The target was a type II toxin-antitoxin system HicA family toxin from a Chloroflexota bacterium.

Target sequence: MPRRPRVTGRKVAKVLEKAGFILSRTRGSHHIYRHPESGRRVTVPVHRGRIIPPGTLANILRQAGLNWEDFEGLL

Starting nanobody, numbered sequentially along the chain: EVQLVESGGGLVQAGGSLRLSCVASGIISDSSHLAWYRQPPGNERDWVATIFSSYTIYADSVKGRFTVSRDNAKNTLYLQMNSLEPEDTATYYCWDRDNKIWGQGTLVTVSS

Predicted starting complex, target first:
């Protein structure tokens, strides 16, 4: 089975920014991104050097409306 | 600077299809954040779809019926609209977020 990408929260945040999301607020380590046109909202846990757990990454992509192919193409 | 001109609007029966075009006077690319909006008569302008690189996202009301695409060689953004409903009646605008430029709009009327 192919493995999901192992990425930090910071890397995920950069992908969201490329897709047009904008940082809306920060609550501790949780960075909240909003897509200004669609109104979608995505919470990203950002911890220096830590890899986002696979389940958390899947949820982030679902909230953002990104499939895995989109995500990989924006890395 | 960049100017956007929509075309392709018209009168169509419910269930029909139309393809809208938005031609940019400047260069559009995979790096451009481009969108379609629509303004139904007497209502606010509503977001329809966004494209950036290969990433596309749609309003729930048009998902599965509308397809946004881009032809960089022609500096053109497209909106393919299928299975049109009377509720899709609106003036359709293209939007360039990076330059903050709206097109002039093209009217789509869907009759029952």
């Amino acid at each position: 089975m192919p493995r999901r990408p192992r990425v930090t929260g910071r890397k995920v945040a950069k992908v969201l920014e490329k897709a047009g999301f904008i940082l809306s607020r920060t609550r501790g380590s949780h960075h909240i991104y909003r897509h200004p046109e669609s109104g979608r909202r995505v919470t990203v846990p950002v911890h220096r050097g830590r890899i986002i757990p696979p389940g958390t990454l899947a949820n982030i992509l679902r909230q953002a409306g990104l499939n895995w192919e989109d995500f990989e193409g924006l890395l | 600077e960049v100017q956007l001109v929509e075309s392709g609007g018209g009168l169509v029966q419910a269930g029909g299809s139309l393809r809208l075009s938005c031609v940019a006077s400047g260069i559009i690319s995979d790096s451009s954040h481009l969108a379609w909006y629509r303004q139904p008569p007497g209502n606010e302008r509503d977001w329809v779809a966004t494209i950036f690189s290969s990433y596309t996202i749609y309003a729930d009301s048009v998902k599965g019926r509308f397809t946004v695409s881009r032809d960089n060689a022609k500096n053109t953004l497209y909106l393919q609209m299928n299975s049109l409903e009377p509720e899709d009646t609106a003036t359709y605008y293209c939007w360039d977020r990076d330059n903050k430029i709206w097109g002039q709009g093209t009217l789509v009327t869907v009759s029952s």

All structures and effects on binding described here were computed, and none has been tested by experiment.

The first design combined F52V and I57N in CDR2 with R97Q in CDR3, and was predicted to associate less readily than the starting nanobody. F52 had rested against target K18, A19 and L74, and I57 against target R40. R97 had formed a salt bridge with target E37, hydrogen-bonded to the G20 backbone and lain against G20 and P36. The mutations removed hydrophobic surface and a positive charge together, and the model found no reliable pose, so the cause could not be isolated.

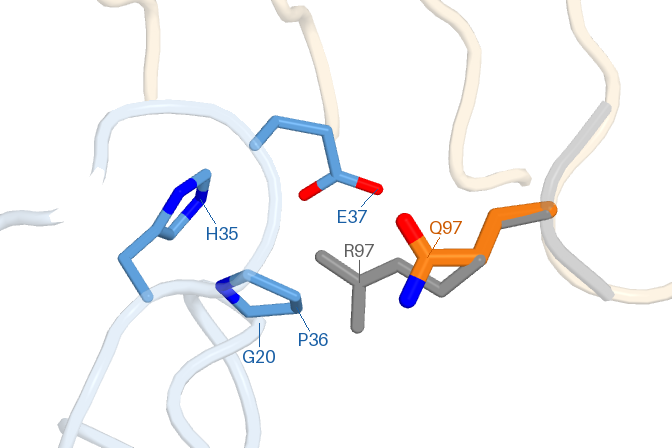
R97Q overlaid on the earlier pose near target G20, H35, P36 and E37, with the old side chain gray, the new one orange and target residues blue. Dashes in these pictures mark polar contacts in a single prediction; only those that persist from model to model count as bonds in the text.

The R97F variant was expected to lose affinity. Phenylalanine offered packing surface, but could neither pair with target E37 nor donate a side-chain hydrogen bond to G20. No convincing complex emerged, suggesting that this target loop needed arginine's polar chemistry.

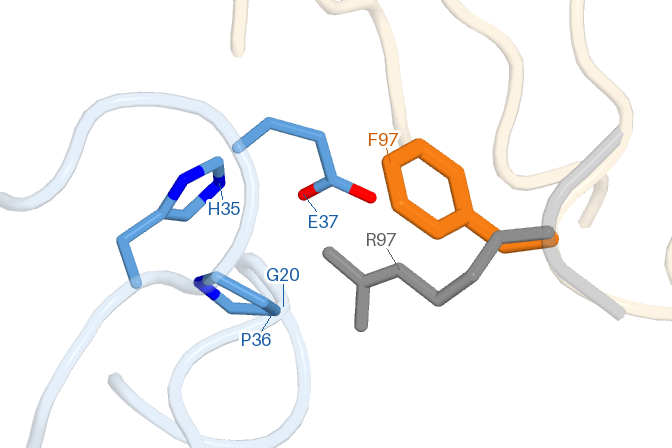
R97F placed on the earlier pose, with target G20, H35, P36 and E37.

Incorporating F52Y, Y55F and I57F, all in CDR2, reduced predicted affinity. Y55 had packed against target A19 and L66 and hydrogen-bonded to the A64 backbone. Its hydroxyl was removed, while position 52 gained one and position 57 took on a rigid ring. With the pose uncertain, none could be singled out.

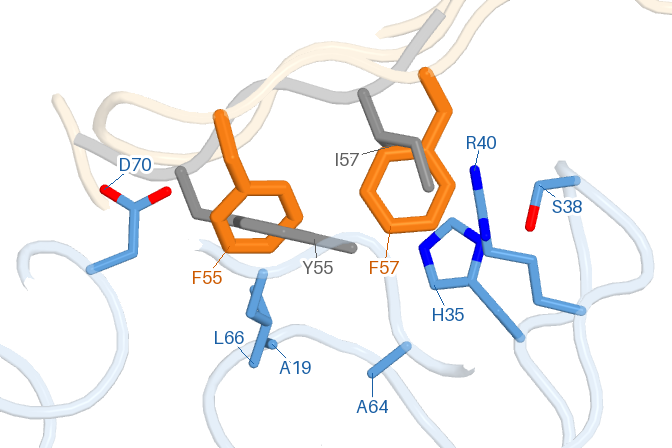
Y55F and I57F among target A19, H35, S38, R40, A64, L66 and D70.

The Y55G design was modelled as associating less readily. Glycine left nothing to cover target A19 and L66 or reach the A64 backbone, which probably explained why it did not dock reliably.

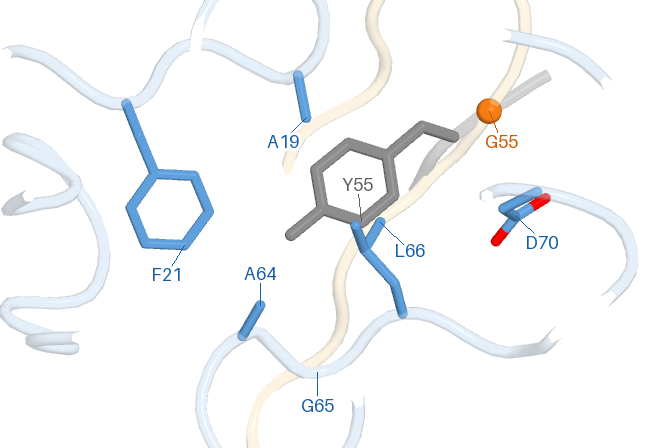
Y55G beside target A19, F21, A64, G65, L66 and D70.

A variant carrying H33N in CDR1 with S53Q and Y55W in CDR2 was predicted to keep about the same affinity. Tryptophan gave up the hydrogen bond to target A64 but spread across A19, F21, H35, G65 and L66. Q53, unlike the serine, reached target D70, and binder S54 gained hydrogen bonds to N67 and D70. However, N33 lacked histidine's bond to the target K18 backbone, and binder Y37 and T50 lost their packing. Gains and losses seemed to cancel, and the starting sequence remained the working design.

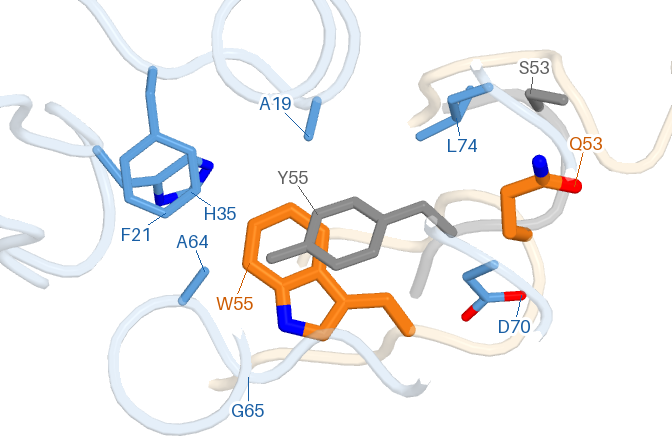
Y55W and S53Q with target A19, F21, H35, A64, G65, D70 and L74.

Incorporating Y55H lowered predicted affinity and left the binding mode unresolved. Histidine is smaller and more polar than tyrosine, so the patch around target A19 and L66 appeared to prefer a larger, more hydrophobic ring.

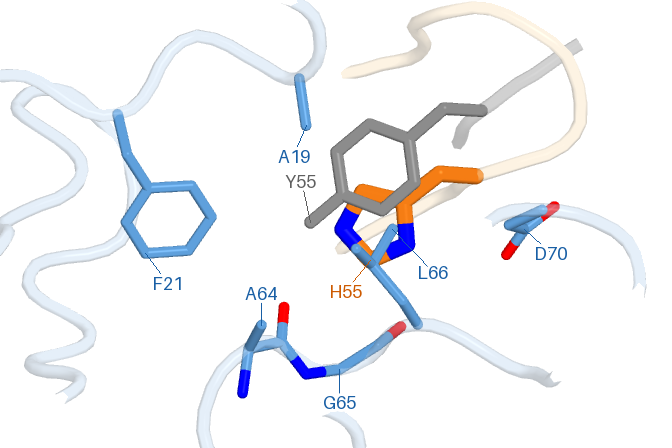
Y55H near target A19, F21, A64, G65, L66 and D70.

The T50Y design, altered in CDR2, was predicted to associate far more readily. Threonine had touched only target H35. Tyrosine kept that contact, added packing on E37 and hydrogen-bonded to the A19 backbone, its long ring apparently carrying a hydroxyl across a gap that threonine could not span. Binder I57 also met target H35, and W95 in CDR3 gained packing and a hydrogen bond with target E37. This became the working design.

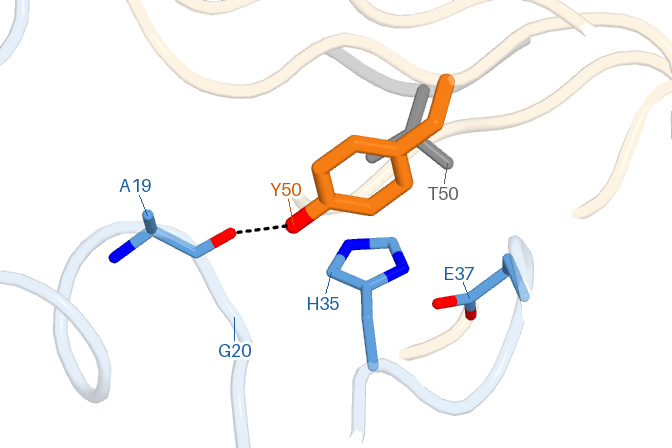
T50Y with target A19, G20, H35 and E37.

The I57L variant was expected to gain affinity. Isoleucine had lain against target H35, R40 and G65, and leucine retained H35 and R40. Moving the branch point away from the backbone may have improved the fit, although the contacts alone did not explain the gain. L57 was carried forward with Y50.

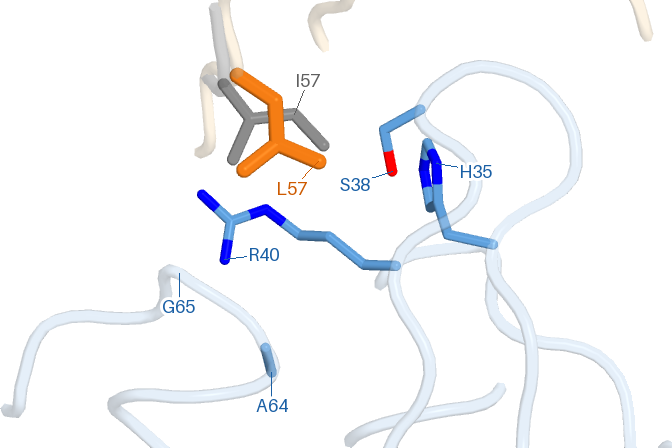
I57L beside target H35, S38, R40, A64 and G65.

Incorporating A35R in CDR1, T56Q in CDR2 and W95G in CDR3 sharply reduced predicted affinity. Binder A35 and T56 had only grazed target E37 and G65, respectively, whereas W95 had both packed against E37 and hydrogen-bonded to it. No dependable pose remained. Removing the indole was a plausible cause, but so was crowding by the new arginine, despite its complementary charge.

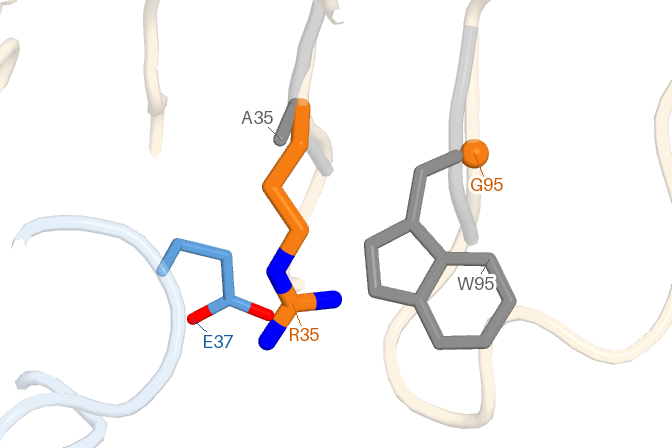
A35R and W95G superimposed on the earlier pose beside target E37.

The T56K design was predicted to associate about as readily as the working design. Threonine's light touch on target G65 disappeared, and lysine found no lasting partner. Binder S54 lost its hydrogen bond to target D70, and Y55 its contact with G65, suggesting that these were dispensable. The mutation was not kept.

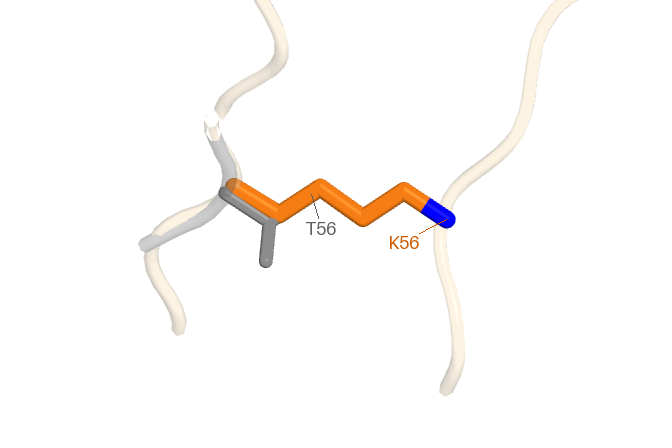
T56K, with no target residue close enough to be drawn.

The D98N variant, altered in CDR3, was expected to lose affinity. Neither the aspartate nor its neutral replacement made steady contact with the target. The bond from binder S54 to target D70 vanished, but T56K had lost it without penalty, so the contacts left this result unexplained.

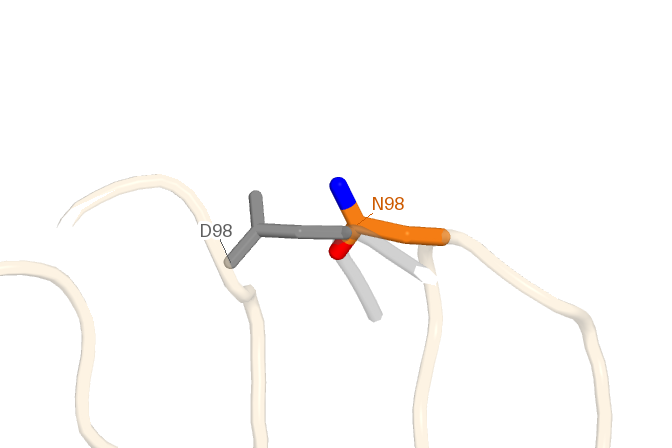
D98N, with no target residue within drawing range.

Incorporating H33D, Y50L and S54V greatly reduced predicted affinity, and the model could not place the nanobody with confidence. Leucine could not reproduce Y50's hydrogen bond to target A19, nor valine S54's bond to target D70. Aspartate added a negative charge where H33 had by now only brushed target K18, A19 and G20. Their separate effects were unknown.

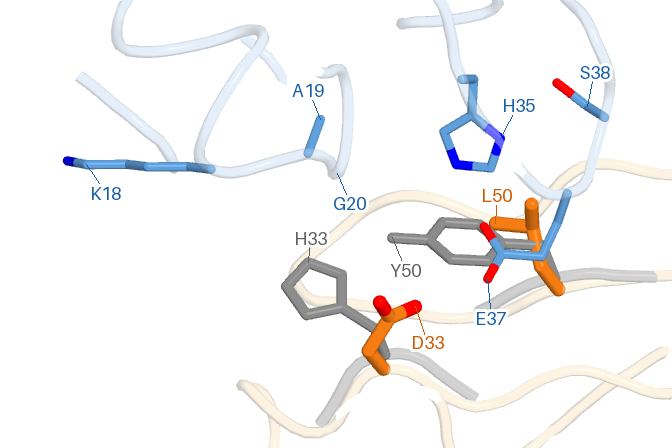
Y50L and H33D laid onto the earlier pose, with target K18, A19, G20, H35, E37 and S38.

The design with H33L, S54H and R97H was modelled as associating far less readily. Histidine, shorter than arginine and mostly neutral, was a poor substitute in the salt bridge to target E37. That reading agreed with R97F, although no pose was settled and the bulkier residue 54 or nonpolar residue 33 could have contributed.

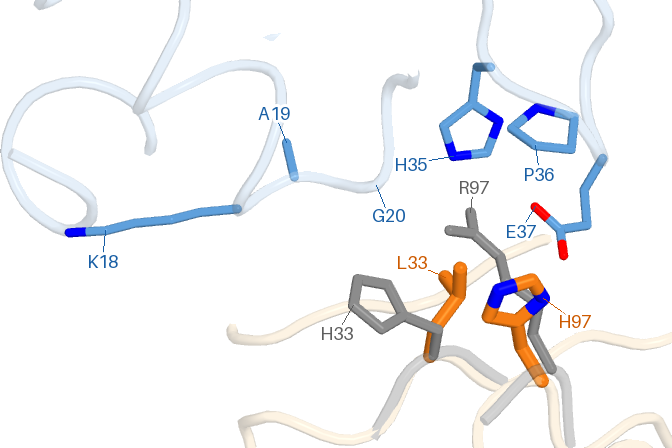
R97H and H33L overlaid on the earlier pose near target K18, A19, G20, H35, P36 and E37.

The variant combining Y50R, F52Y and Y55F was predicted to lose much of its affinity. Arginine might have been expected to suit target E37, but it replaced the ring lying on H35 and E37. Meanwhile, F55 lacked the hydroxyl for target A64, and Y52 brought polarity to the contact with K18 and A19. No trustworthy complex was available to separate these effects.

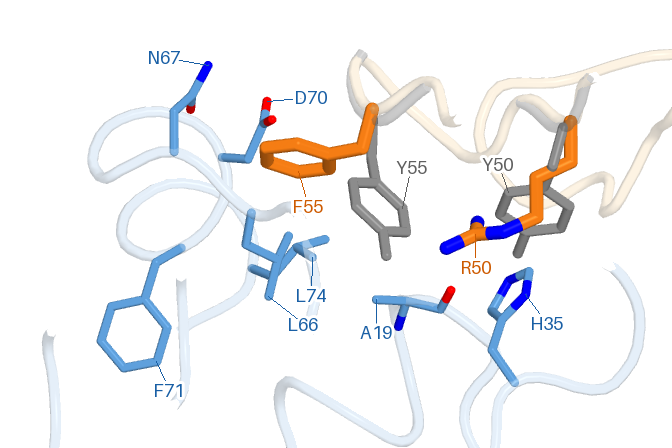
Y55F and Y50R placed on the earlier pose, with target A19, H35, L66, N67, D70, F71 and L74.

Incorporating Y50H cut predicted affinity steeply and left the pose uncertain. Histidine retained a ring and could donate a hydrogen bond, but was probably too short to reach the target A19 backbone while covering H35 and E37.

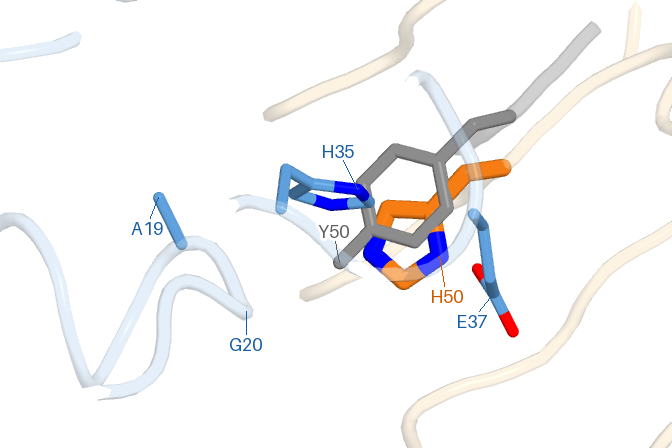
Y50H beside target A19, G20, H35 and E37.

The design with A35W, Y50M and F52I was predicted to associate far less readily. W35 packed on target E37, but M50 merely skimmed A19 and H35, and I52 touched L74 instead of K18 and A19. Binder W95 lost its hold on target E37, and R97 its bond to G20. New hydrogen bonds from binder H33 to target K18 and binder Y37 to target E37 apparently did not compensate for the disrupted center.

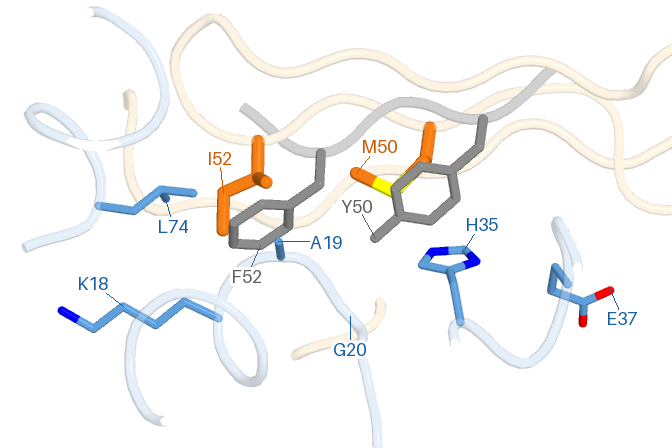
Y50M and F52I with target K18, A19, G20, H35, E37 and L74.

The R97N variant was expected to lose a great deal of affinity, and it adopted no clear pose. Asparagine was polar but short and uncharged. Taken with R97F, this suggested that engaging both target G20 and E37 depended on arginine's reach and charge.

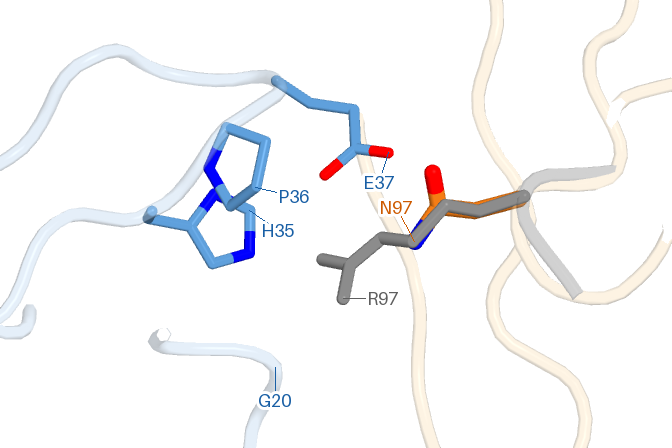
R97N superimposed on the earlier pose near target G20, H35, P36 and E37.

Incorporating S31K in CDR1 with S54T and D98N boosted predicted affinity. Positions 31 and 98 had no steady target contact before or after. T54 only grazed target D70, to which serine had hydrogen-bonded, and binder Y55 lost its contact with target G65. The contacts did not account for the gain. Because D98N alone had been unfavorable, the benefit could be credited only to the combination, and all three mutations were kept.

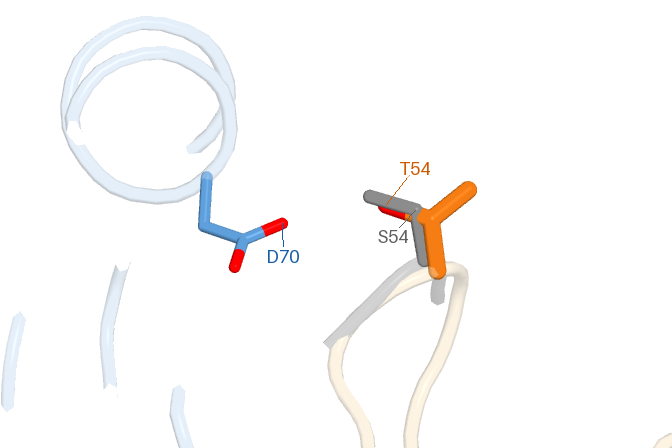
S54T beside target D70.

This was the best design overall. It carried S31K, T50Y, S54T, I57L and D98N, and was predicted to bind far better than the starting nanobody, through a confidently modelled interface.

Final sequence: EVQLVESGGGLVQAGGSLRLSCVASGIISDKSHLAWYRQPPGNERDWVAYIFSTYTLYADSVKGRFTVSRDNAKNTLYLQMNSLEPEDTATYYCWDRNNKIWGQGTLVTVSS

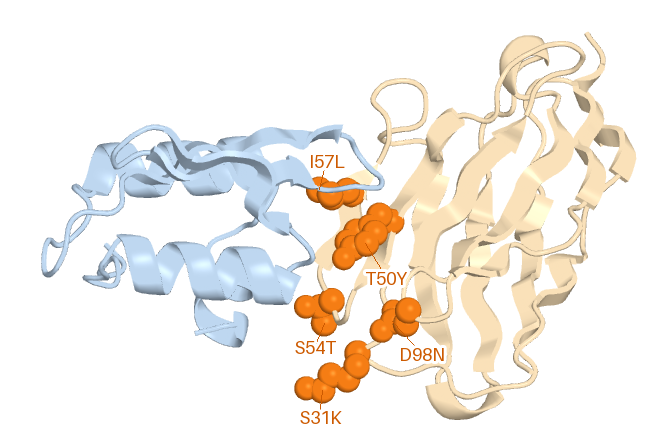
The final complex, with the target pale blue, the binder pale orange and side chains that differ from the start as orange spheres.

The predictions favored a binder that surrounded target E37 and hydrogen-bonded to the backbone at A19 and G20. Position 50 called for tyrosine, long enough to reach A19 while covering H35 and E37. Position 97 called for arginine, bridging G20 and E37. Binder W95 and framework Y37 and W47 completed the packing around E37, though none was tested alone.

In CDR2, the predictions favored a large aromatic at 55 over target A19 and L66, with tyrosine retained and tryptophan tolerated alongside other mutations. Leucine suited position 57, against target H35 and R40. F52 covered target K18 and A19, and was replaced only in combinations that fared worse.

The mutations to avoid were those that shrank the aromatics at 50 or 55 or removed the arginine at 97. Contacts from positions 54 and 56 seemed less important, and mutations away from the interface needed to be judged in combination.